# Side-chain replacements in a minibinder against integration host factor subunit beta

Target, integration host factor subunit beta from Myxococcaceae: MTRSELIERIVERATHVPRREVEAIVHAVFEEMSQALIAGRRIELRGFGVFCVRTRRARTGRNPKTGQRVSVPARRTLSFAAGKDLRERLNAPPATAASPIPDTPPGEALSPLPIAAGASFSVPVTG

Starting design, a 63-residue minibinder: PPPIMFIVRILRSIADDNPEEGREAIMAFMMNLGDHMREKLREEAGGEYAEEAANPEVHINFQ

Modelled complex:
């Protein structure tokens, strides 16, 4: 799915929000999330999941294909782990003939309190 | 509500209607976030090593 297709699906569900505003919101979200994640903070969202960045330290490892020792450079991994509620939604069959449209407002109005302290950077001295 | 929760509620709503479509939308969100992070890291690092340091892998666990 391309970025444009993702934005279109968001626009379809946010019927009162123009596409250019959806694009701006998505950009702002990516900017804020990137800033927090690069700084080593976790983003934990109730009912959805956890975003974090892990930094793999530079090390000597083995190439699993050849068995040879190789230098593995430091690398960042952006991880998302779905929480229980989201996993249940993703594994549920689309069984009901028509899901009732919920009348709840968008998002829960919880403050962004549960941002746990991010992982600290560790760089090994002896590469 | 925070802009991120607006997007998250929409992604959840997609998953409620069709789990396969929900997974695809979340994957696309994560890939685009990774691309945005890569550009931001490239700007901060600068130089030859920026591309390797600025190219985060994206791992998604729906299980």
């Amino acid at each position: 799915m391309t970025r444009s297709e993702l934005i279109e699906r968001i626009v379809e569900r946010a019927t009162h929000v123009p596409r250019r505003e959806v694009e701006a919101i998505v950009h702002a979200v990516f900017e804020e999330m990137s800033q927090a994640l690069i700084a080593g903070r976790r983003i934990e969202l109730r009912g959805f999941g956890v975003f974090c960045v892990r930094t793999r330290r530079a090390r000597t490892g083995r190439n699993p294909k050849t068995g040879q020792r190789v230098s593995v450079p430091a690398r960042r991994t952006l991880s998302f782990a779905a929480g229980k509620d989201l996993r249940e939604r993703l594994n549920a069959p689309p069984a009901t003939a028509a899901s009732p449209i919920p009348d709840t407002p968008p998002g829960e109005a919880l403050s962004p309190l549960p941002i746990a302290a991010g992982a600290s950077f560790s760089v090994p001295v002896t590469g | 509500p925070p802009p991120i929760m607006f997007i998250v509620r929409i992604l959840r709503s997609i998953a409620d209607d069709n789990p396969e479509e929900g997974r695809e939308a979340i994957m696309a969100f994560m890939m685009n976030l990774g691309d945005h992070m890569r550009e931001k890291l490239r700007e901060e690092a600068g130089g030859e090593y920026a591309e390797e340091a600025a190219n985060p892998e994206v791992h998604i666990n729906f299980q």

The site is a broad hydrophobic surface with charged margins. The binder's first helix lies against target Ile10, Ile25 and Phe48, and its second crosses target Phe30, Met33, Phe51 and Leu78. A binder strand makes backbone hydrogen bonds along the target strand from Arg76 to Ala82, while target residues including Arg9, Arg13, Glu31 and Arg89 form salt bridges.

All structures and binding outcomes here are computed, not measured. Each mutant is made from and compared with the working design, the best sequence up to that point.

## 1. Asp17Glu and Pro56Leu

Together, Asp17Glu in the first helix and Pro56Leu in the strand improve predicted binding. Glu17 preserves the salt bridge to target Arg13, and Leu56 rests against target Arg76 as proline did. Binder Glu52 gains contact with target Ala74, while Ser13 loses its hydrogen bonds to target Arg13. Leucine may suit a strand better than proline, but neither replacement is tested alone. Both enter the working design.

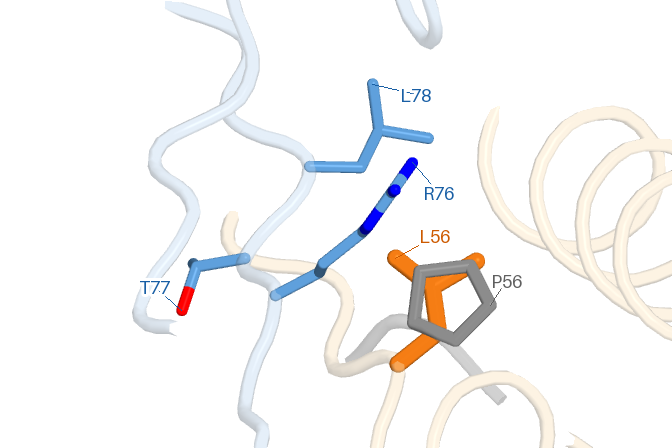
Pro56Leu beside target Arg76, Thr77 and Leu78, with the old side chain gray, the new one orange and target residues blue. The close-ups each come from a single predicted structure, whose polar contacts are dashed; some don't hold up in repeat predictions, and the text doesn't count them.

## 2. His36Ala

His36Ala, in the second helix, leaves predicted binding essentially unchanged. Histidine lies against target Phe30 and hydrogen-bonds to Glu31, whereas alanine only grazes Phe30 and Ser34. Binder Leu33 meanwhile gains contact with target Ser34, Leu37 and Phe51, which may compensate. The working design keeps His36.

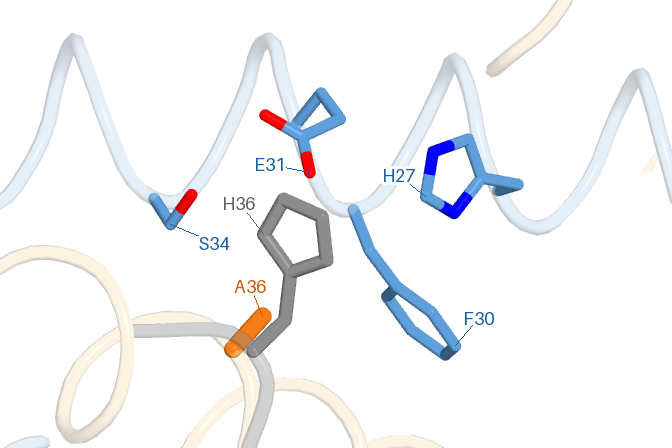
His36Ala with target His27, Phe30, Glu31 and Ser34.

## 3. Glu57Lys

Reversing a strand charge with Glu57Lys makes little difference to computed binding. Lysine brings a positive charge against target Arg75, but the backbone hydrogen bonds to target Arg76 and Leu78 persist. Strand pairing therefore seems to matter more here than charge. Glu57 stays.

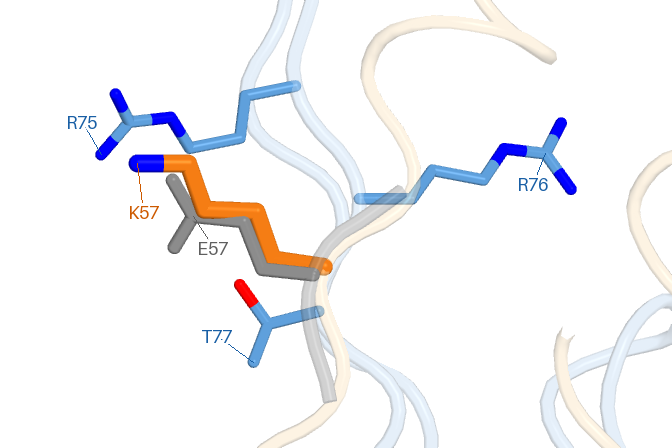
Glu57Lys alongside target Arg75, Arg76 and Thr77.

## 4. Tyr49Asp

With the loop replacement Tyr49Asp, predicted affinity rises. Neither side chain touches the target consistently, so direct contacts do not explain the gain. Elsewhere, binder Pro19, Leu56 and Glu57 gain contact with target Pro94, Leu78 and Arg75, respectively, while some packing against target Arg9 and Ala74 disappears. The effect may be indirect, through the seating of the nearby strand. Asp49 is carried forward.

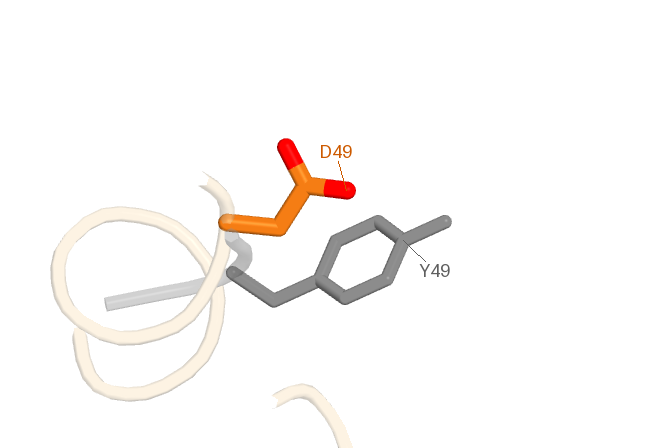
Tyr49Asp, with no target residue close enough to be drawn.

## 5. Ala15Val

The modelled interaction is about as strong after Ala15Val, in the first helix, as before. Alanine only skims target Arg89 and Leu90, while the larger valine settles against both and reaches Leu86. The added contact brings no evident benefit, and Ala15 remains.

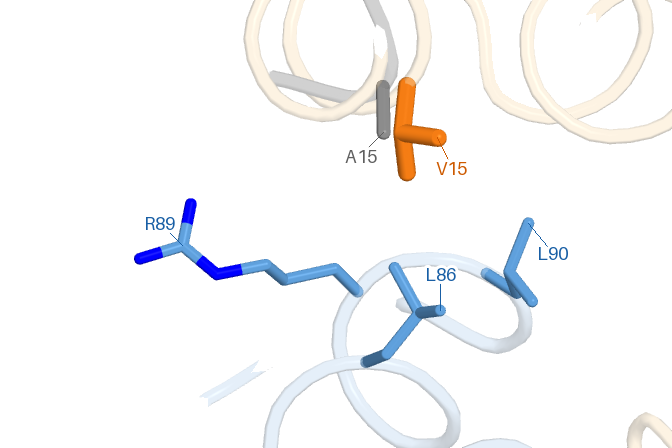
Ala15Val near target Leu86, Arg89 and Leu90.

## 6. Pro19Val, Leu33Tyr and Leu56Asn

Combining Pro19Val and Leu33Tyr in the second helix with Leu56Asn in the strand greatly reduces predicted binding. Val19 keeps target Leu90 but loses Pro94. Tyr33 retains leucine's contacts with target Phe30, Met33 and Leu78, adding Leu37 and hydrogen bonds to Ser34. Asn56 hydrogen-bonds to the backbone of target Arg76 but gives up Thr77 and Leu78.

The new hydrogen bonds may not repay the lost packing or the cost of fitting a bulky, hydroxyl-bearing ring among hydrophobic residues. No single replacement can be blamed, and none is kept.

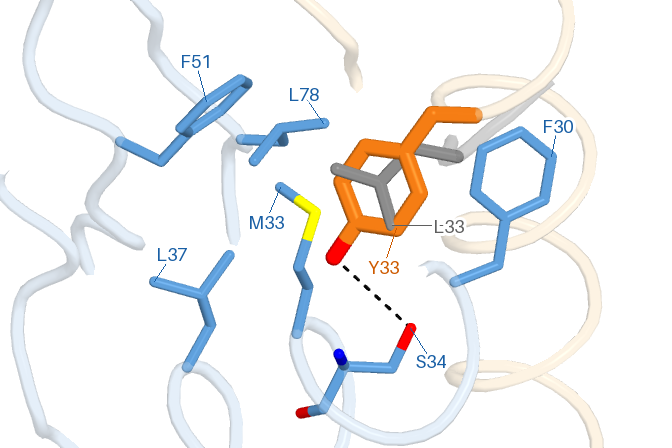
Leu33Tyr among target Phe30, Met33, Ser34, Leu37, Phe51 and Leu78.

## 7. Ile26Tyr

Computed binding goes down with Ile26Tyr in the second helix. Isoleucine sits among target Phe48, Phe80, Leu86 and Leu90, and tyrosine holds all of these except Phe80. Binder Arg12 also loses target Phe48. This hydrophobic cluster probably suits a compact aliphatic side chain better than a long ring with a polar tip. Ile26 is retained.

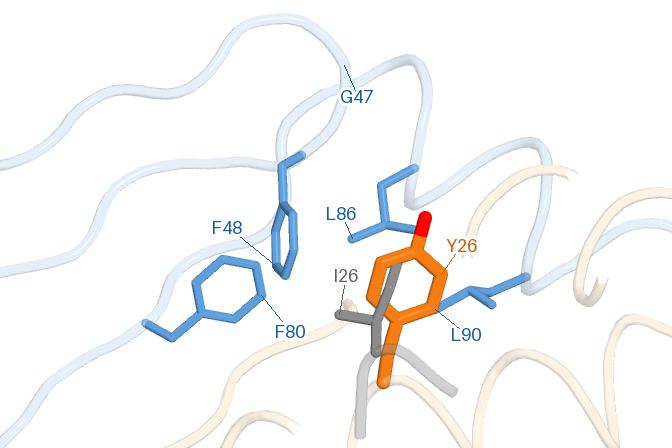
Ile26Tyr with target Gly47, Phe48, Phe80, Leu86 and Leu90.

## 8. Ile10Thr and Leu33Met

Pairing Ile10Thr in the first helix with Leu33Met in the second weakens the modelled interaction. Threonine still meets target Ile10 and Arg13, and methionine adds target Leu37 and Phe51 to leucine's partners. However, binder Ile7 loses target Ile10, and binder Pro19 loses target Pro94. Threonine's smaller nonpolar surface or methionine's flexibility could carry a cost, but this mutant cannot separate them. The pair is set aside.

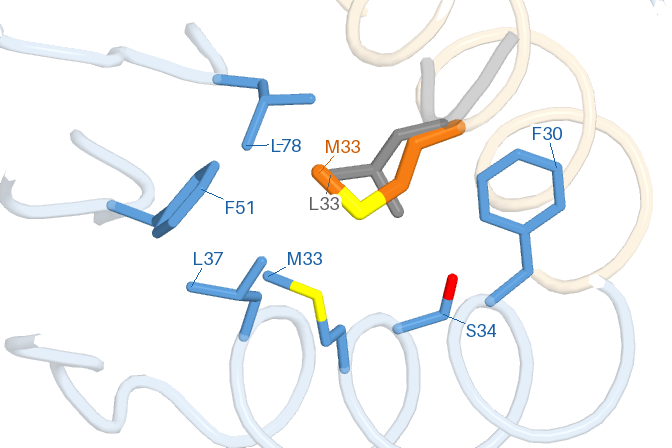
Leu33Met among target Phe30, Met33, Ser34, Leu37, Phe51 and Leu78.

## 9. Ile4Val

Predicted affinity holds roughly steady with Ile4Val, near the start of the first helix. Valine, one carbon smaller, keeps target Val29 and Leu45 but no longer reaches Met33. The remaining hydrophobic contact appears sufficient, though the working design keeps Ile4.

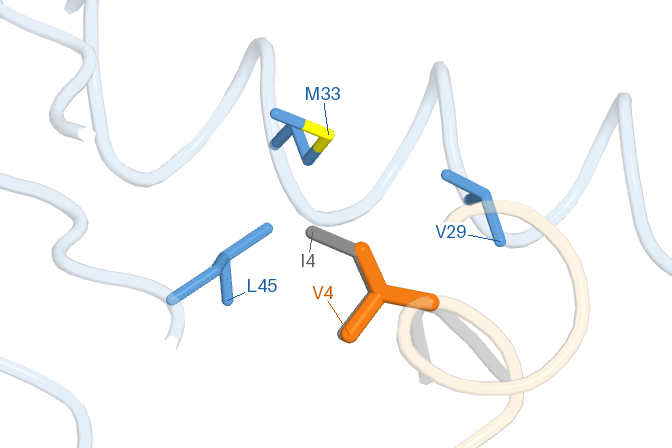
Ile4Val beside target Val29, Met33 and Leu45.

## 10. Asp16Tyr, Leu56Ala and Phe62Asn

When Asp16Tyr in the first helix, Leu56Ala in the strand and Phe62Asn in the terminal loop are combined, predicted affinity falls sharply. Tyr16 trades the salt bridge with target Arg89 for packing and a backbone hydrogen bond. Ala56 loses leucine's hold on target Arg76, Thr77 and Leu78, and Asn62 loses the phenylalanine's contact with target Leu90. The binder also shifts on the target. Removing a charge pair and two hydrophobic anchors plausibly explains the drop, although their shares are unknown. All three replacements are discarded.

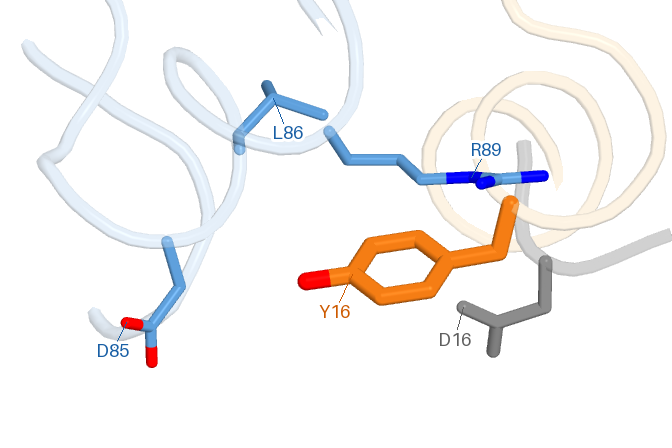
Asp16Tyr near target Asp85, Leu86 and Arg89.

## 11. Arg12Tyr

Arg12Tyr, in the first helix, has no appreciable effect on computed binding. Arginine leans on target Phe48. Tyrosine does too, while hydrogen-bonding to that residue's backbone and reaching target Leu86 and Arg89. The contacts do not explain why these additions yield no gain, and the replacement is not adopted.

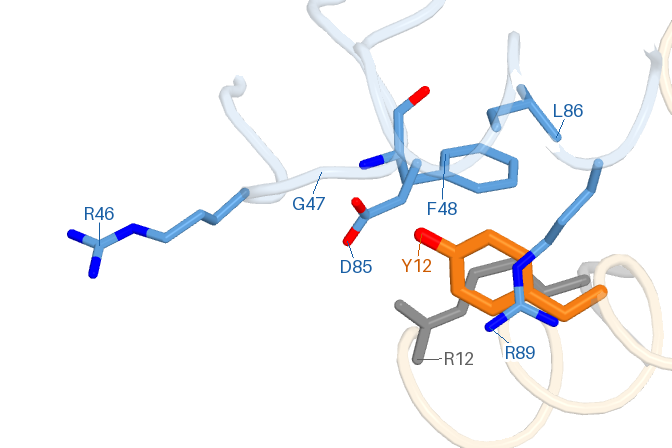
Arg12Tyr with target Arg46, Gly47, Phe48, Asp85, Leu86 and Arg89.

## 12. Arg23Lys, Met37Val and Gln63Asn

The mutant carrying Arg23Lys and Met37Val in the second helix and Gln63Asn at the C-terminus shows reduced predicted binding. Lys23 still touches target Leu90 but lacks arginine's hydrogen bond to its backbone. Val37 keeps target Ser34 and gains Ile38, yet loses Leu37 and Leu78. Residue 63 only brushes target Arg87 in either form. Shorter reach at positions 23 and 37 is a plausible cause, though neither is isolated. The working design stands.

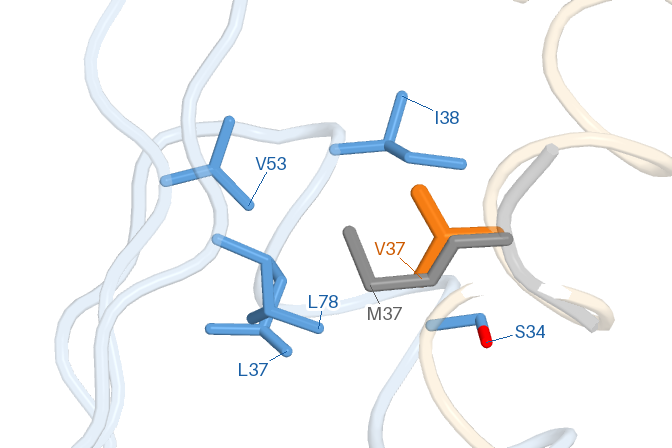
Met37Val beside target Ser34, Leu37, Ile38, Val53 and Leu78.

## 13. Phe29His

The modelled interaction gets weaker with Phe29His, midway along the second helix. Phenylalanine nestles among target Val29, Phe30, Met33 and Phe51, of which histidine retains only Phe30. A smaller, more polar ring probably fills this hydrophobic pocket poorly and is costlier to remove from water. Phe29 is kept.

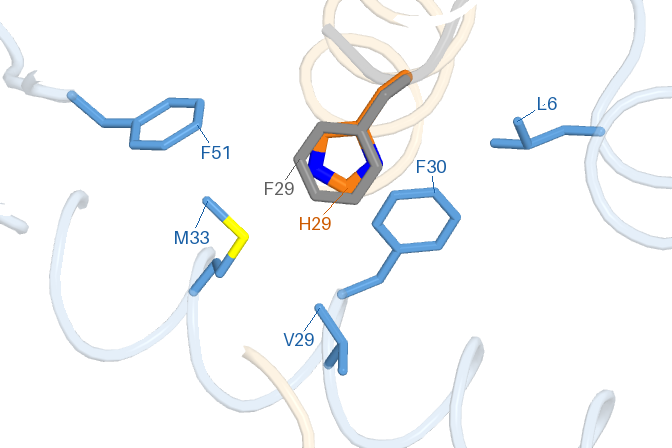
Phe29His among target Leu6, Val29, Phe30, Met33 and Phe51.

## 14. Ser13Tyr

After Ser13Tyr in the first helix, predicted binding is much the same. Serine hardly reaches target Arg13, whereas tyrosine lies against it. Binder Ile10 loses its own contact with that arginine, so one contact may simply substitute for another. Ser13 remains.

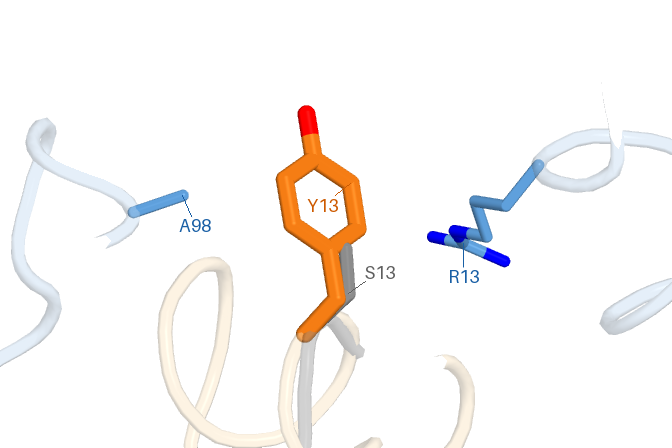
Ser13Tyr near target Arg13 and Ala98, with the old binder superimposed on the new pose.

## 15. Ile10Thr, Arg12Leu and Ala25Val

With Ile10Thr and Arg12Leu in the first helix and Ala25Val in the second, computed binding goes up. Thr10 maintains contact with target Ile10 and Arg13. Leu12 keeps target Phe48 and adds Arg89, placing a neutral side chain beside that positive residue. Val25 rests against target Met1 and Arg9, where alanine only grazed Met1 and Leu6.

Less charge repulsion and fuller packing may both help, but no replacement can be credited alone. Removing the charge through Arg12Tyr gives no gain, and Ile10Thr also occurs in the less favorable mutant 8. All three join the working design.

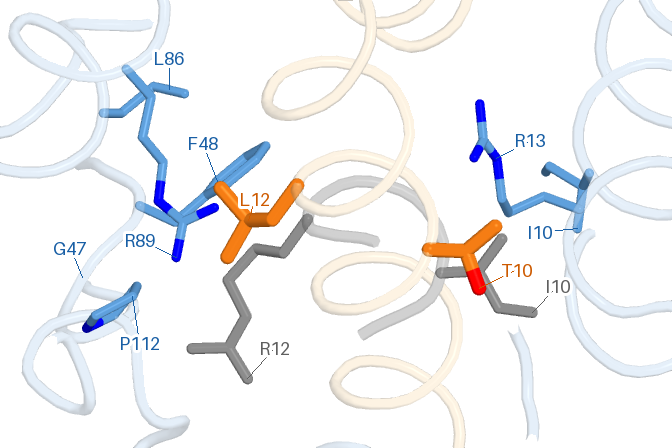
Arg12Leu and Ile10Thr with target Ile10, Arg13, Gly47, Phe48, Leu86, Arg89 and Pro112.

## 16. Arg9Glu

Arg9Glu reverses a charge in the first helix and leaves predicted affinity about level. Neither side chain engages the target consistently, which fits a position with little role at the interface. The binder keeps Arg9.

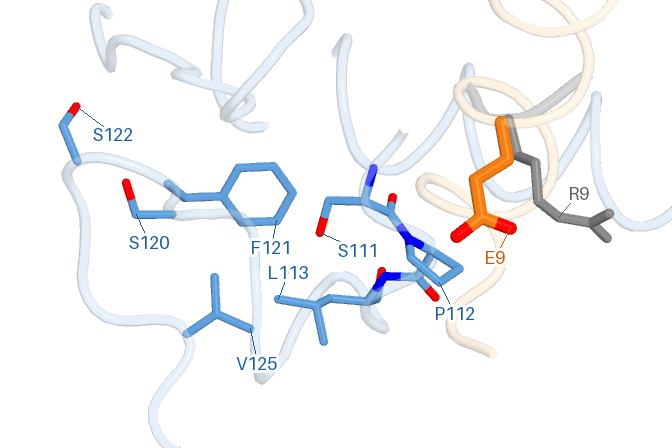
Arg9Glu with target Ser111, Pro112, Leu113, Ser120, Phe121, Ser122 and Val125.

## 17. Glu21Arg

Predicted binding is effectively unchanged by Glu21Arg in the second helix. Glutamate forms a salt bridge with target Arg9, while arginine finds no lasting partner, and binder Glu24 loses its bridge to the same residue. New hydrogen bonds between binder Ser13 and target Arg13 may compensate, or these salt bridges may contribute little. Glu21 stays.

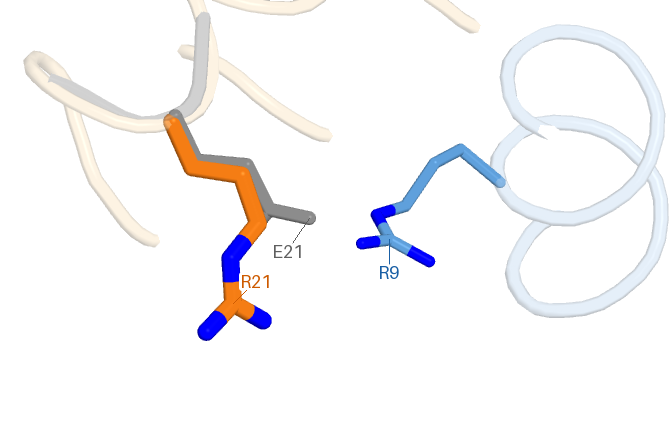
Glu21Arg beside target Arg9.

## The final design

The best design overall is mutant 15, which carries Ile10Thr, Arg12Leu, Asp17Glu, Ala25Val, Tyr49Asp and Pro56Leu. Its predicted binding is greatly improved over the start, and its interface is modelled with confidence.

Final sequence: PPPIMFIVRTLLSIADENPEEGREVIMAFMMNLGDHMREKLREEAGGEDAEEAANLEVHINFQ

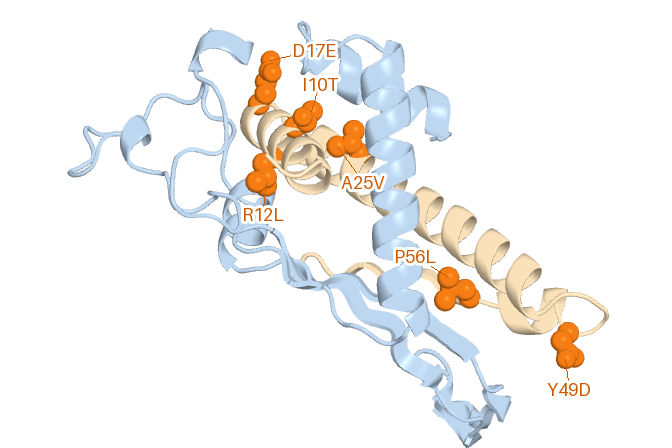
The whole final complex, with the target pale blue, the binder pale orange and side chains that differ from the start as orange spheres.

## What the predictions favor

The predictions favor a closely fitted hydrophobic face on the binder's second helix. The clearest evidence supports a nonpolar aromatic ring at position 29, against target Phe30, Met33 and Phe51, and an aliphatic side chain at 26, against target Phe48 and Leu86. Combined mutants more tentatively support leucine at 33 and a long hydrophobic residue at 37.

Around this core, the favored designs preserve strand pairing through binder residues 57, 59 and 61, with Leu56 and Phe62 at either end. They offer acidic residues at 16 and 17 to target Arg89 and Arg13, and Arg23 to the backbone of target Leu90. The best also has medium-sized aliphatic residues at 12 and 25. These side-chain preferences all rest on combined replacements, whereas aspartate at loop position 49 is favored over tyrosine on its own, without steady target contact.

Binder positions 4, 9, 13, 15, 21, 36 and 57 tolerate the replacements tried, without gain. The predictions argue against putting polar rings into the hydrophobic core, shortening several anchoring side chains together, or assuming that an extra contact or hydrogen bond will raise computed affinity.